A minibinder for a desulfoferrodoxin iron-binding domain

The target is a protein from the Terrabacteria group that contains a desulfoferrodoxin ferrous iron-binding domain.

Target sequence: MYFYKVDSNILFSKNKLNGMMEIVPNTVEASKEKHIPVVNINENTVEVTIGSVIHPMEGKHYIEFIVLETNKGVYQQFLMPNDEPKAHFEIQNENVIGVYEYCNIHGLWAKKF

Starting binder, 63 residues: MMNGFRLHYKSGKKEVVLFLREIPVERAKEILEKYPGVDRVTPVEPEPGKEDPRTYRVPVENQ

Modelled complex:
Amino acid sequence: MYFYKVDSNILFSKNKLNGMMEIVPNTVEASKEKHIPVVNINENTVEVTIGSVIHPMEGKHYIEFIVLETNKGVYQQFLMPNDEPKAHFEIQNENVIGVYEYCNIHGLWAKKF
Amino acid sequence: MMNGFRLHYKSGKKEVVLFLREIPVERAKEILEKYPGVDRVTPVEPEPGKEDPRTYRVPVENQ
Repeated sequence: MYFYKVDSNILFSKNKLNGMMEIVPNTVEASKEKHIPVVNINENTVEVTIGSVIHPMEGKHYIEFIVLETNKGVYQQFLMPNDEPKAHFEIQNENVIGVYEYCNIHGLWAKKF
Repeated sequence: MMNGFRLHYKSGKKEVVLFLREIPVERAKEILEKYPGVDRVTPVEPEPGKEDPRTYRVPVENQ
């Protein structure tokens, strides 16, 4: 899965797109403990926390989204300041491929399986 | 306002893209129709999550 920054927007696609500025996960120098998603998978649920040390959720520094990629689809949860940096996804007979999060200061981070 | 869009390439190829946040359809068309080989852009309806209404699922489309 590929992520791109276009003006003030972030978009993502299963396949590579030409002519857009790609955002590569896990490349920004910052605390891995606060950014790498912690992912718990139980039968039909995926619980995500950002990260093993809880990331701030402040007006100028917060996690903007959590994305779950499976073999059957893509799930996303938008987050706002003062939300907990967590997501709950319900899946059905799906294999988890990866979990992605975007910090407005420190960029894109992923846990792949 | 939508966050999912299908790119229809002049070649007949199709791709689905998702914006982080909802965007006016006309704005998404302005952004996406400029890229090489893109013929037209149409919206894709996401399915809201059952547990949390801020959770969205994009259906598996024709690949």

The site comprises two stretches of target strand, around N9 to S13 and G73 to F78, with neighboring strands and loops. The binder's second strand pairs with the former and its fourth strand with the latter. All structures and effects on binding described here are computed, not measured. Each variant is made from, and compared with, the baseline, meaning the best design so far.

The variant with E to Q at position 51 shows predicted affinity on a par with the starting design. In this binder loop, E51 lies against the target's E90, bringing like charges together. Glutamine removes the charge but only grazes target H88 and E90, so relief from repulsion may be offset by lost packing.

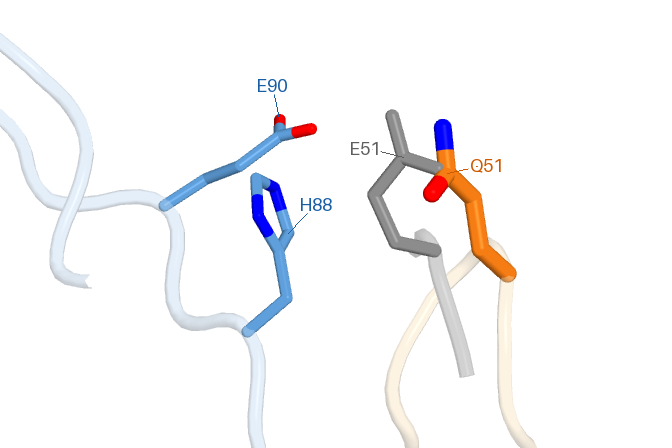
E to Q at position 51 near target H88 and E90, with the old side chain gray, the new one orange and target residues blue. The close-ups each come from a single predicted structure, whose polar contacts are dashed; the discussion ignores those that don't recur across predictions.

Incorporating E to N at position 15 is not expected to alter affinity. On the second strand, glutamate hydrogen bonds to target N15 and rests against target L17. Asparagine keeps that bond and adds one to target S13, but the L17 contact goes, as does the backbone bond from binder V16 to S13. The trade appears even, and the baseline stands.

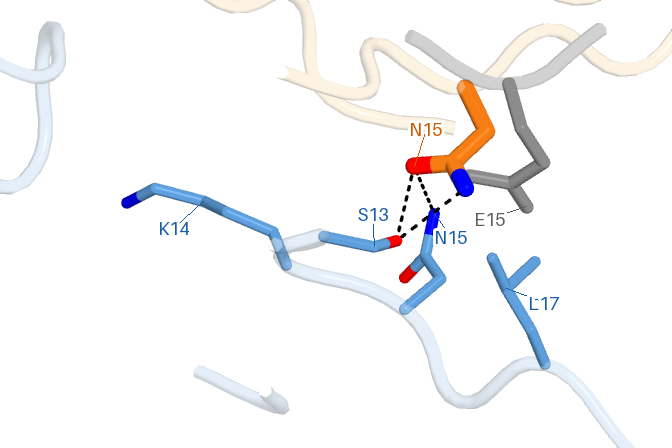
E to N at position 15, with target S13, K14, N15 and L17.

Modeling suggests that, with L to S at position 20, the binder gains affinity. Leucine, just past the second strand, lies against target I10, F65 and F78. Serine gives up F78 but preserves the backbone pairing with I10 and adds hydrogen bonds to target N9 and the I10 backbone. The backbone of binder R21 also bonds to N9. These polar contacts plausibly secure the end of the strand, and the edit joins the baseline.

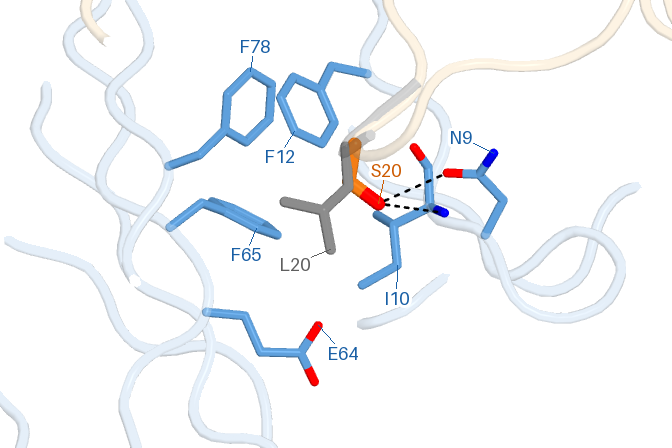
L to S at position 20, with target N9, I10, F65 and F78.

L to A at position 18 is predicted to be neutral for binding. Alanine on the second strand retains leucine's backbone pairing and packing with target F12 but no longer reaches target V74. The main chain may matter more here than side-chain bulk. Leucine stays.

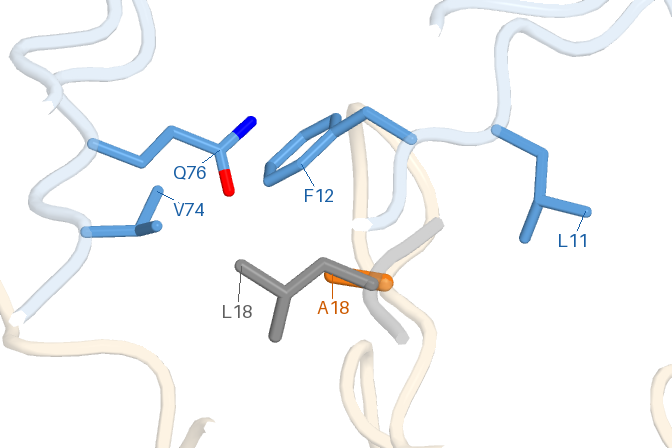
L to A at position 18, with target L11, F12, V74 and Q76.

For E to Q at position 22, the computed verdict is that binding holds steady. This loop residue skims target N9 as glutamate and target F78 as glutamine. Neither engages the target closely, which may explain the indifference to charge, and the edit is set aside.

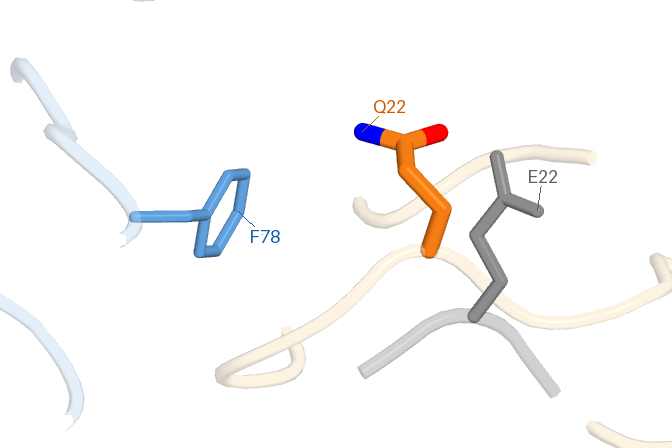
E to Q at position 22, with target F78.

The combination of N to H at position 3, E to D at position 15, R to F at position 21 and R to Q at position 54 can be called neutral for predicted binding. Binder H3 settles against target F78, and binder D15 still bonds to target N15. The arginines' salt bridges to target E64 and D83 disappear, while binder F21 meets target N9 and binder Q54 pairs with the backbone of target Q76. Gains and losses may cancel, and none of the edits is kept.

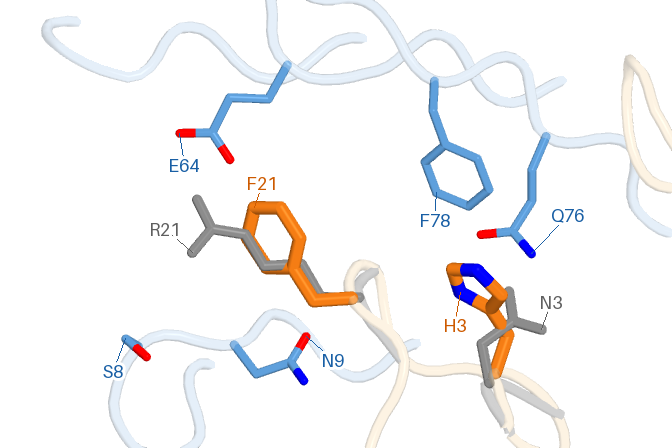
R to F at position 21 and N to H at position 3, with target N9, E64, Q76 and F78.

The variant with E to V at position 15 shows a gain in predicted affinity and becomes the baseline. Valine still touches target N15 but gives up glutamate's hydrogen bonds to it and to target S13. Binder V16 regains its backbone bond to S13 and binder N3 engages target Q76 and F78, although binder S20 and R21 release target N9. Since uncharged asparagine brought no gain, charge removal alone is an unlikely cause. Valine's branched side chain favors strand geometry and may steady the pairing.

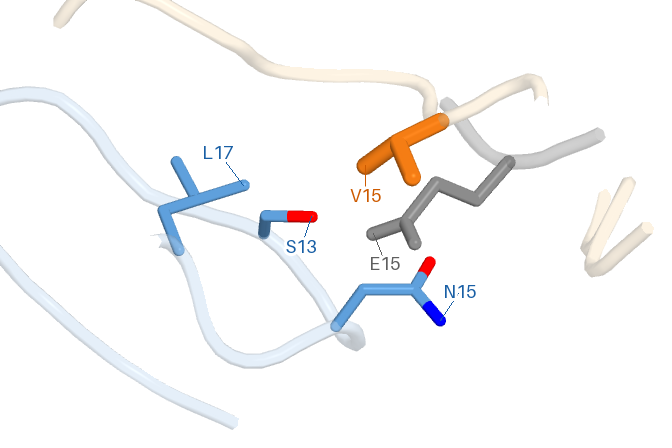
E to V at position 15, with target S13, N15 and L17.

Incorporating P to S at position 59 should leave modeled affinity unchanged. Both residues sit on the fourth strand with only glancing contact to target K72 and G73. Removing the proline ring brings no new interaction, and the baseline stands.

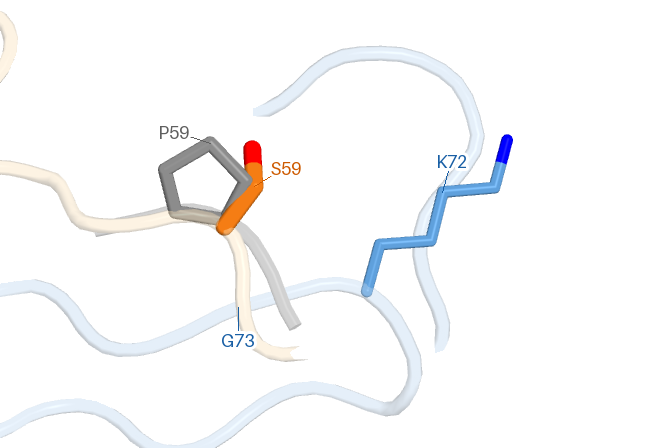
P to S at position 59, with target K72 and G73.

Modeling suggests that, with R to S at position 21, the binder retains its affinity. In the present baseline this loop arginine only brushes target S8, N9, E64 and F78, so there seems little to lose. Serine hydrogen bonds to N9 without evident benefit and is not adopted.

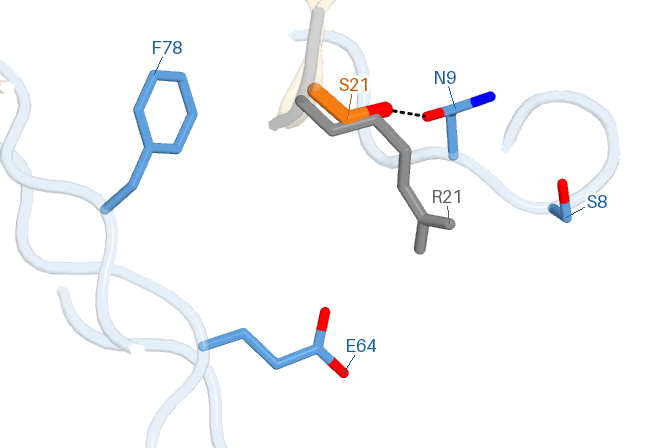
R to S at position 21, with target S8, N9, E64 and F78.

Together, K to Y at position 50, D to E at position 52, Y to S at position 56 and V to F at position 58 are neutral for predicted binding. Binder Y50 finds target Y75, binder E52 makes no lasting contact, and binder S56 loses the tyrosine's packing against target Q76 and F78. Positions 56 and 58 keep their backbone pairing with target Q76 and V74, which may be why the fourth strand tolerates such different side chains. The baseline is unchanged.

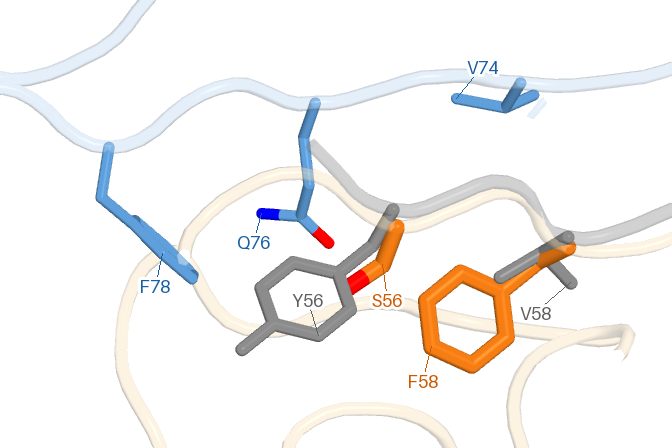
Y to S at position 56 and V to F at position 58, with target V74, Q76 and F78.

For V to E at position 60, the verdict is no change in predicted binding. Just beyond the fourth strand, valine lies against target K14 and G73, whereas glutamate lies along target K72. Backbone pairing with K72 persists, but no salt bridge forms despite the opposite charges. Valine stays.

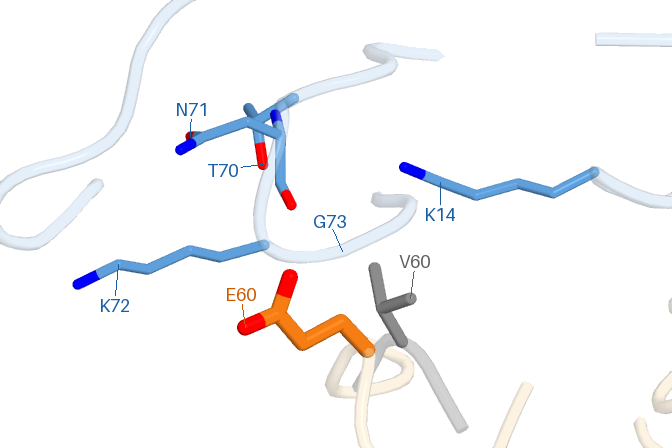
V to E at position 60, with target K14, N71, K72 and G73.

R to E at position 21 counts as neutral for modeled binding and is not kept. Like serine, glutamate replaces arginine's loose contacts with a hydrogen bond to target N9. Tolerance of a full reversal suggests that charge here contributes little in this baseline.

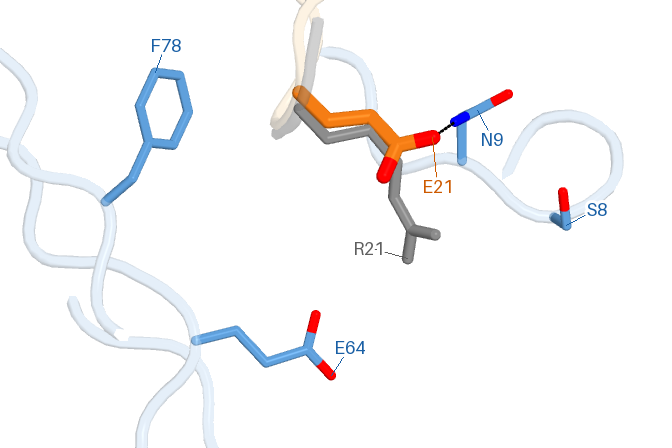
R to E at position 21, with target S8, N9, E64 and F78.

The variant with V to Y at position 60 matches the baseline in predicted affinity. Tyrosine preserves valine's contacts with target K14, K72 and G73 and extends to target V74. Extra surface at this end of the interface apparently adds little, and valine is retained.

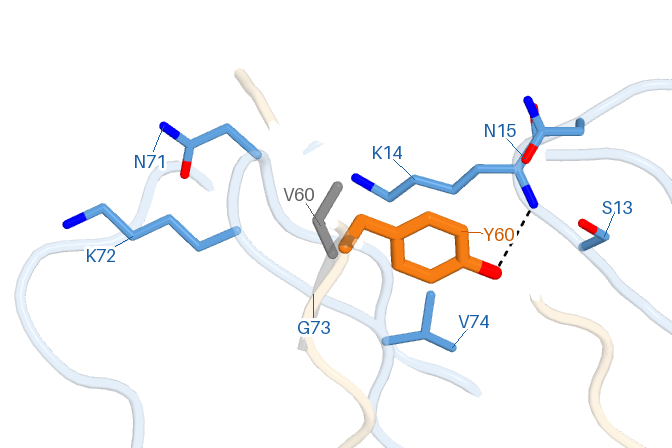
V to Y at position 60, with target K14, K72, G73 and V74.

Incorporating N to T at position 3 is expected to leave affinity as it is. Threonine in this loop still rests on target F78 but lacks asparagine's hydrogen bond to target Q76. That bond seems dispensable, though the baseline keeps asparagine.

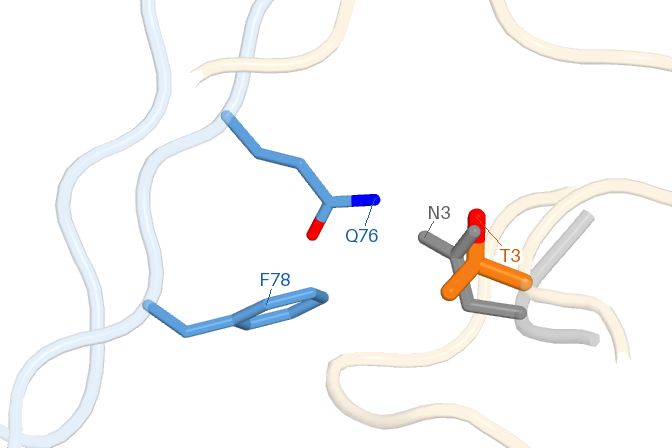
N to T at position 3, with target Q76 and F78.

Modeling suggests that, with K to G at position 50, the binder gains a great deal of affinity. Lysine has no stable contact, and glycine itself only grazes target H88 and E90. The new bonds arise elsewhere: binder G49 pairs with the backbone of target E90, binder R54 pairs with that of target F78, and the backbone of binder S20 bonds to target Q76. Glycine allows main-chain angles that other residues disfavor, so it probably lets the loop settle onto the target. This variant becomes the baseline.

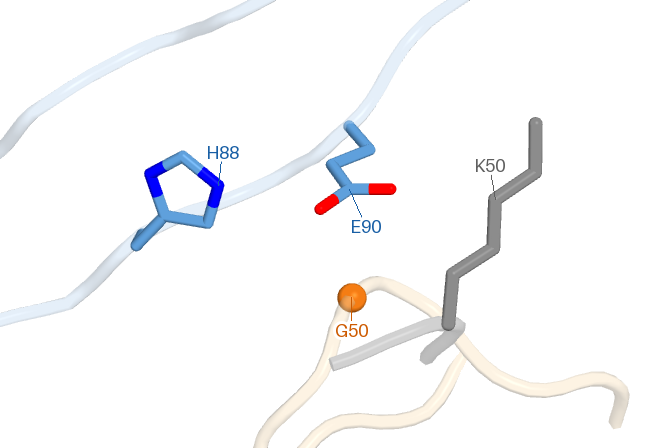
K to G at position 50 near target H88 and E90, with the old binder laid onto the new pose.

Jointly, V to L at position 16, S to W at position 20, Y to L at position 35 and V to Y at position 58 are favorable for predicted binding, and all are carried forward. Binder W20 keeps serine's backbone bonds and its packing against target I10 and F65, spreads onto target N9 and E64, and hydrogen bonds to N9. Binder L16 and Y58 preserve the existing backbone bonds, while binder L35 holds target M20 but leaves target G19. Elsewhere, binder F19, I31 and P36 gain contacts with target Q76, V6 and N18, respectively. Tryptophan's broad ring is a plausible contributor, but no variant isolates it.

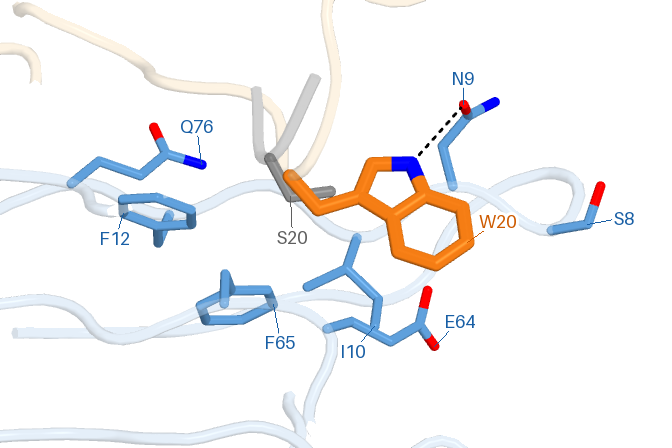
S to W at position 20, with target N9, I10, E64, F65 and Q76.

For V to L at position 15, L to M at position 18, G to V at position 49 and R to I at position 54, the verdict is far worse predicted binding. Binder L15 and M18 reproduce the earlier strand contacts. In the loop, however, binder V49 loses the backbone pairing with target E90, and binder I54 loses both the pairing with target F78 and the salt bridge to target D83. Hydrogen bonds from binder D52 to target Q77 and from binder W20 to target N9 also vanish. Branched side chains may prevent the loop from seating, although no single edit can be blamed. The baseline stands.

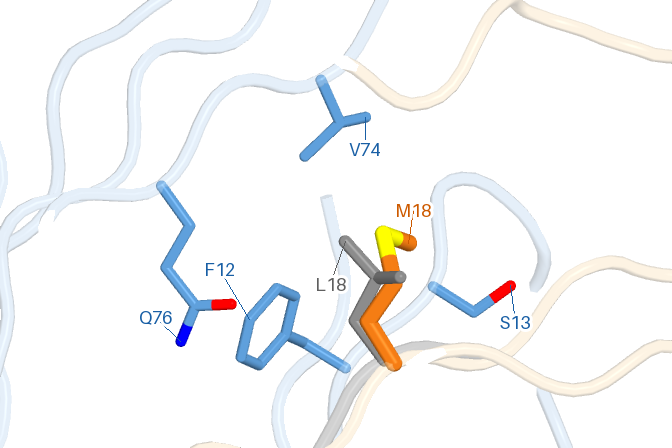
L to M at position 18, with target F12, S13, V74 and Q76.

The set of L to Y at position 18, W to S at position 20, G to P at position 49 and Y to P at position 56 can be called a losing one for predicted binding. Binder Y18 adds contact with target S13, and binder P56 still pairs with target Q76. Binder S20 gains polar contacts with target N9 and I10 but covers less surface and loses its backbone bond to Q76. Binder P49 leaves target E90 altogether, and binder D52 again releases target Q77. Proline is rigid and lacks an amide hydrogen, so it may disturb the loop, though its effect cannot be separated from the others. None of these edits is kept.

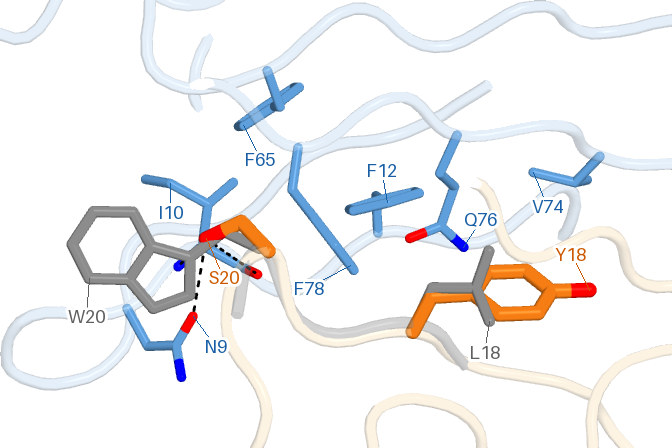
W to S at position 20 and L to Y at position 18, with target N9, I10, F12, F65 and V74.

The best design overall differs from the start by E to V at position 15, V to L at position 16, L to W at position 20, Y to L at position 35, K to G at position 50 and V to Y at position 58. It is predicted to bind far better than the start, and its interface is modeled with confidence.

Final binder: MMNGFRLHYKSGKKVLVLFWREIPVERAKEILEKLPGVDRVTPVEPEPGGEDPRTYRYPVENQ

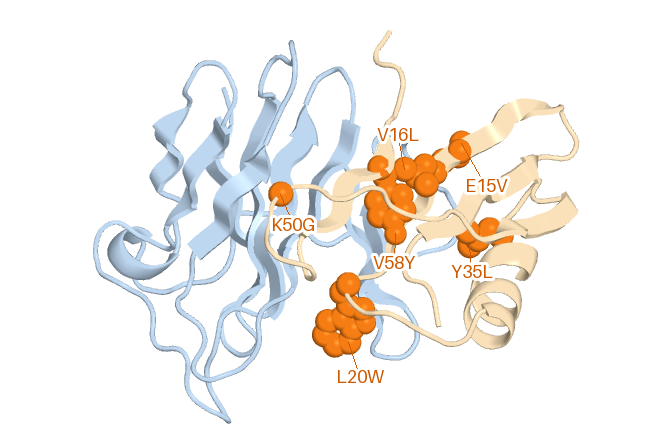
The whole final complex, with the target pale blue, the binder pale orange and side chains that differ from the start as orange spheres.

Against this target, the predictions favor a binder that pairs its backbone along both stretches of the site. Binder positions 16, 18 and 20 bond to target S13, F12 and I10, while binder positions 54, 56, 58, 60 and 62 follow target F78, Q76, V74, K72 and N71. Position 15 does best with strand-forming valine. Position 20 does well with serine or, in the company of other edits, tryptophan, both of which can hydrogen bond to target N9 while touching target I10 and F65. Positions 3, 18, 21, 22, 51, 59 and 60 tolerate the single edits tried without gaining from them.

The predictions especially favor glycine at binder position 50, in a loop where binder G49 pairs with target E90 and binder R54 reaches target F78 and D83. They argue against combinations that put valine or proline at position 49 or isoleucine at position 54, and they give little reason to add bulk or alter charge at the margins of the interface.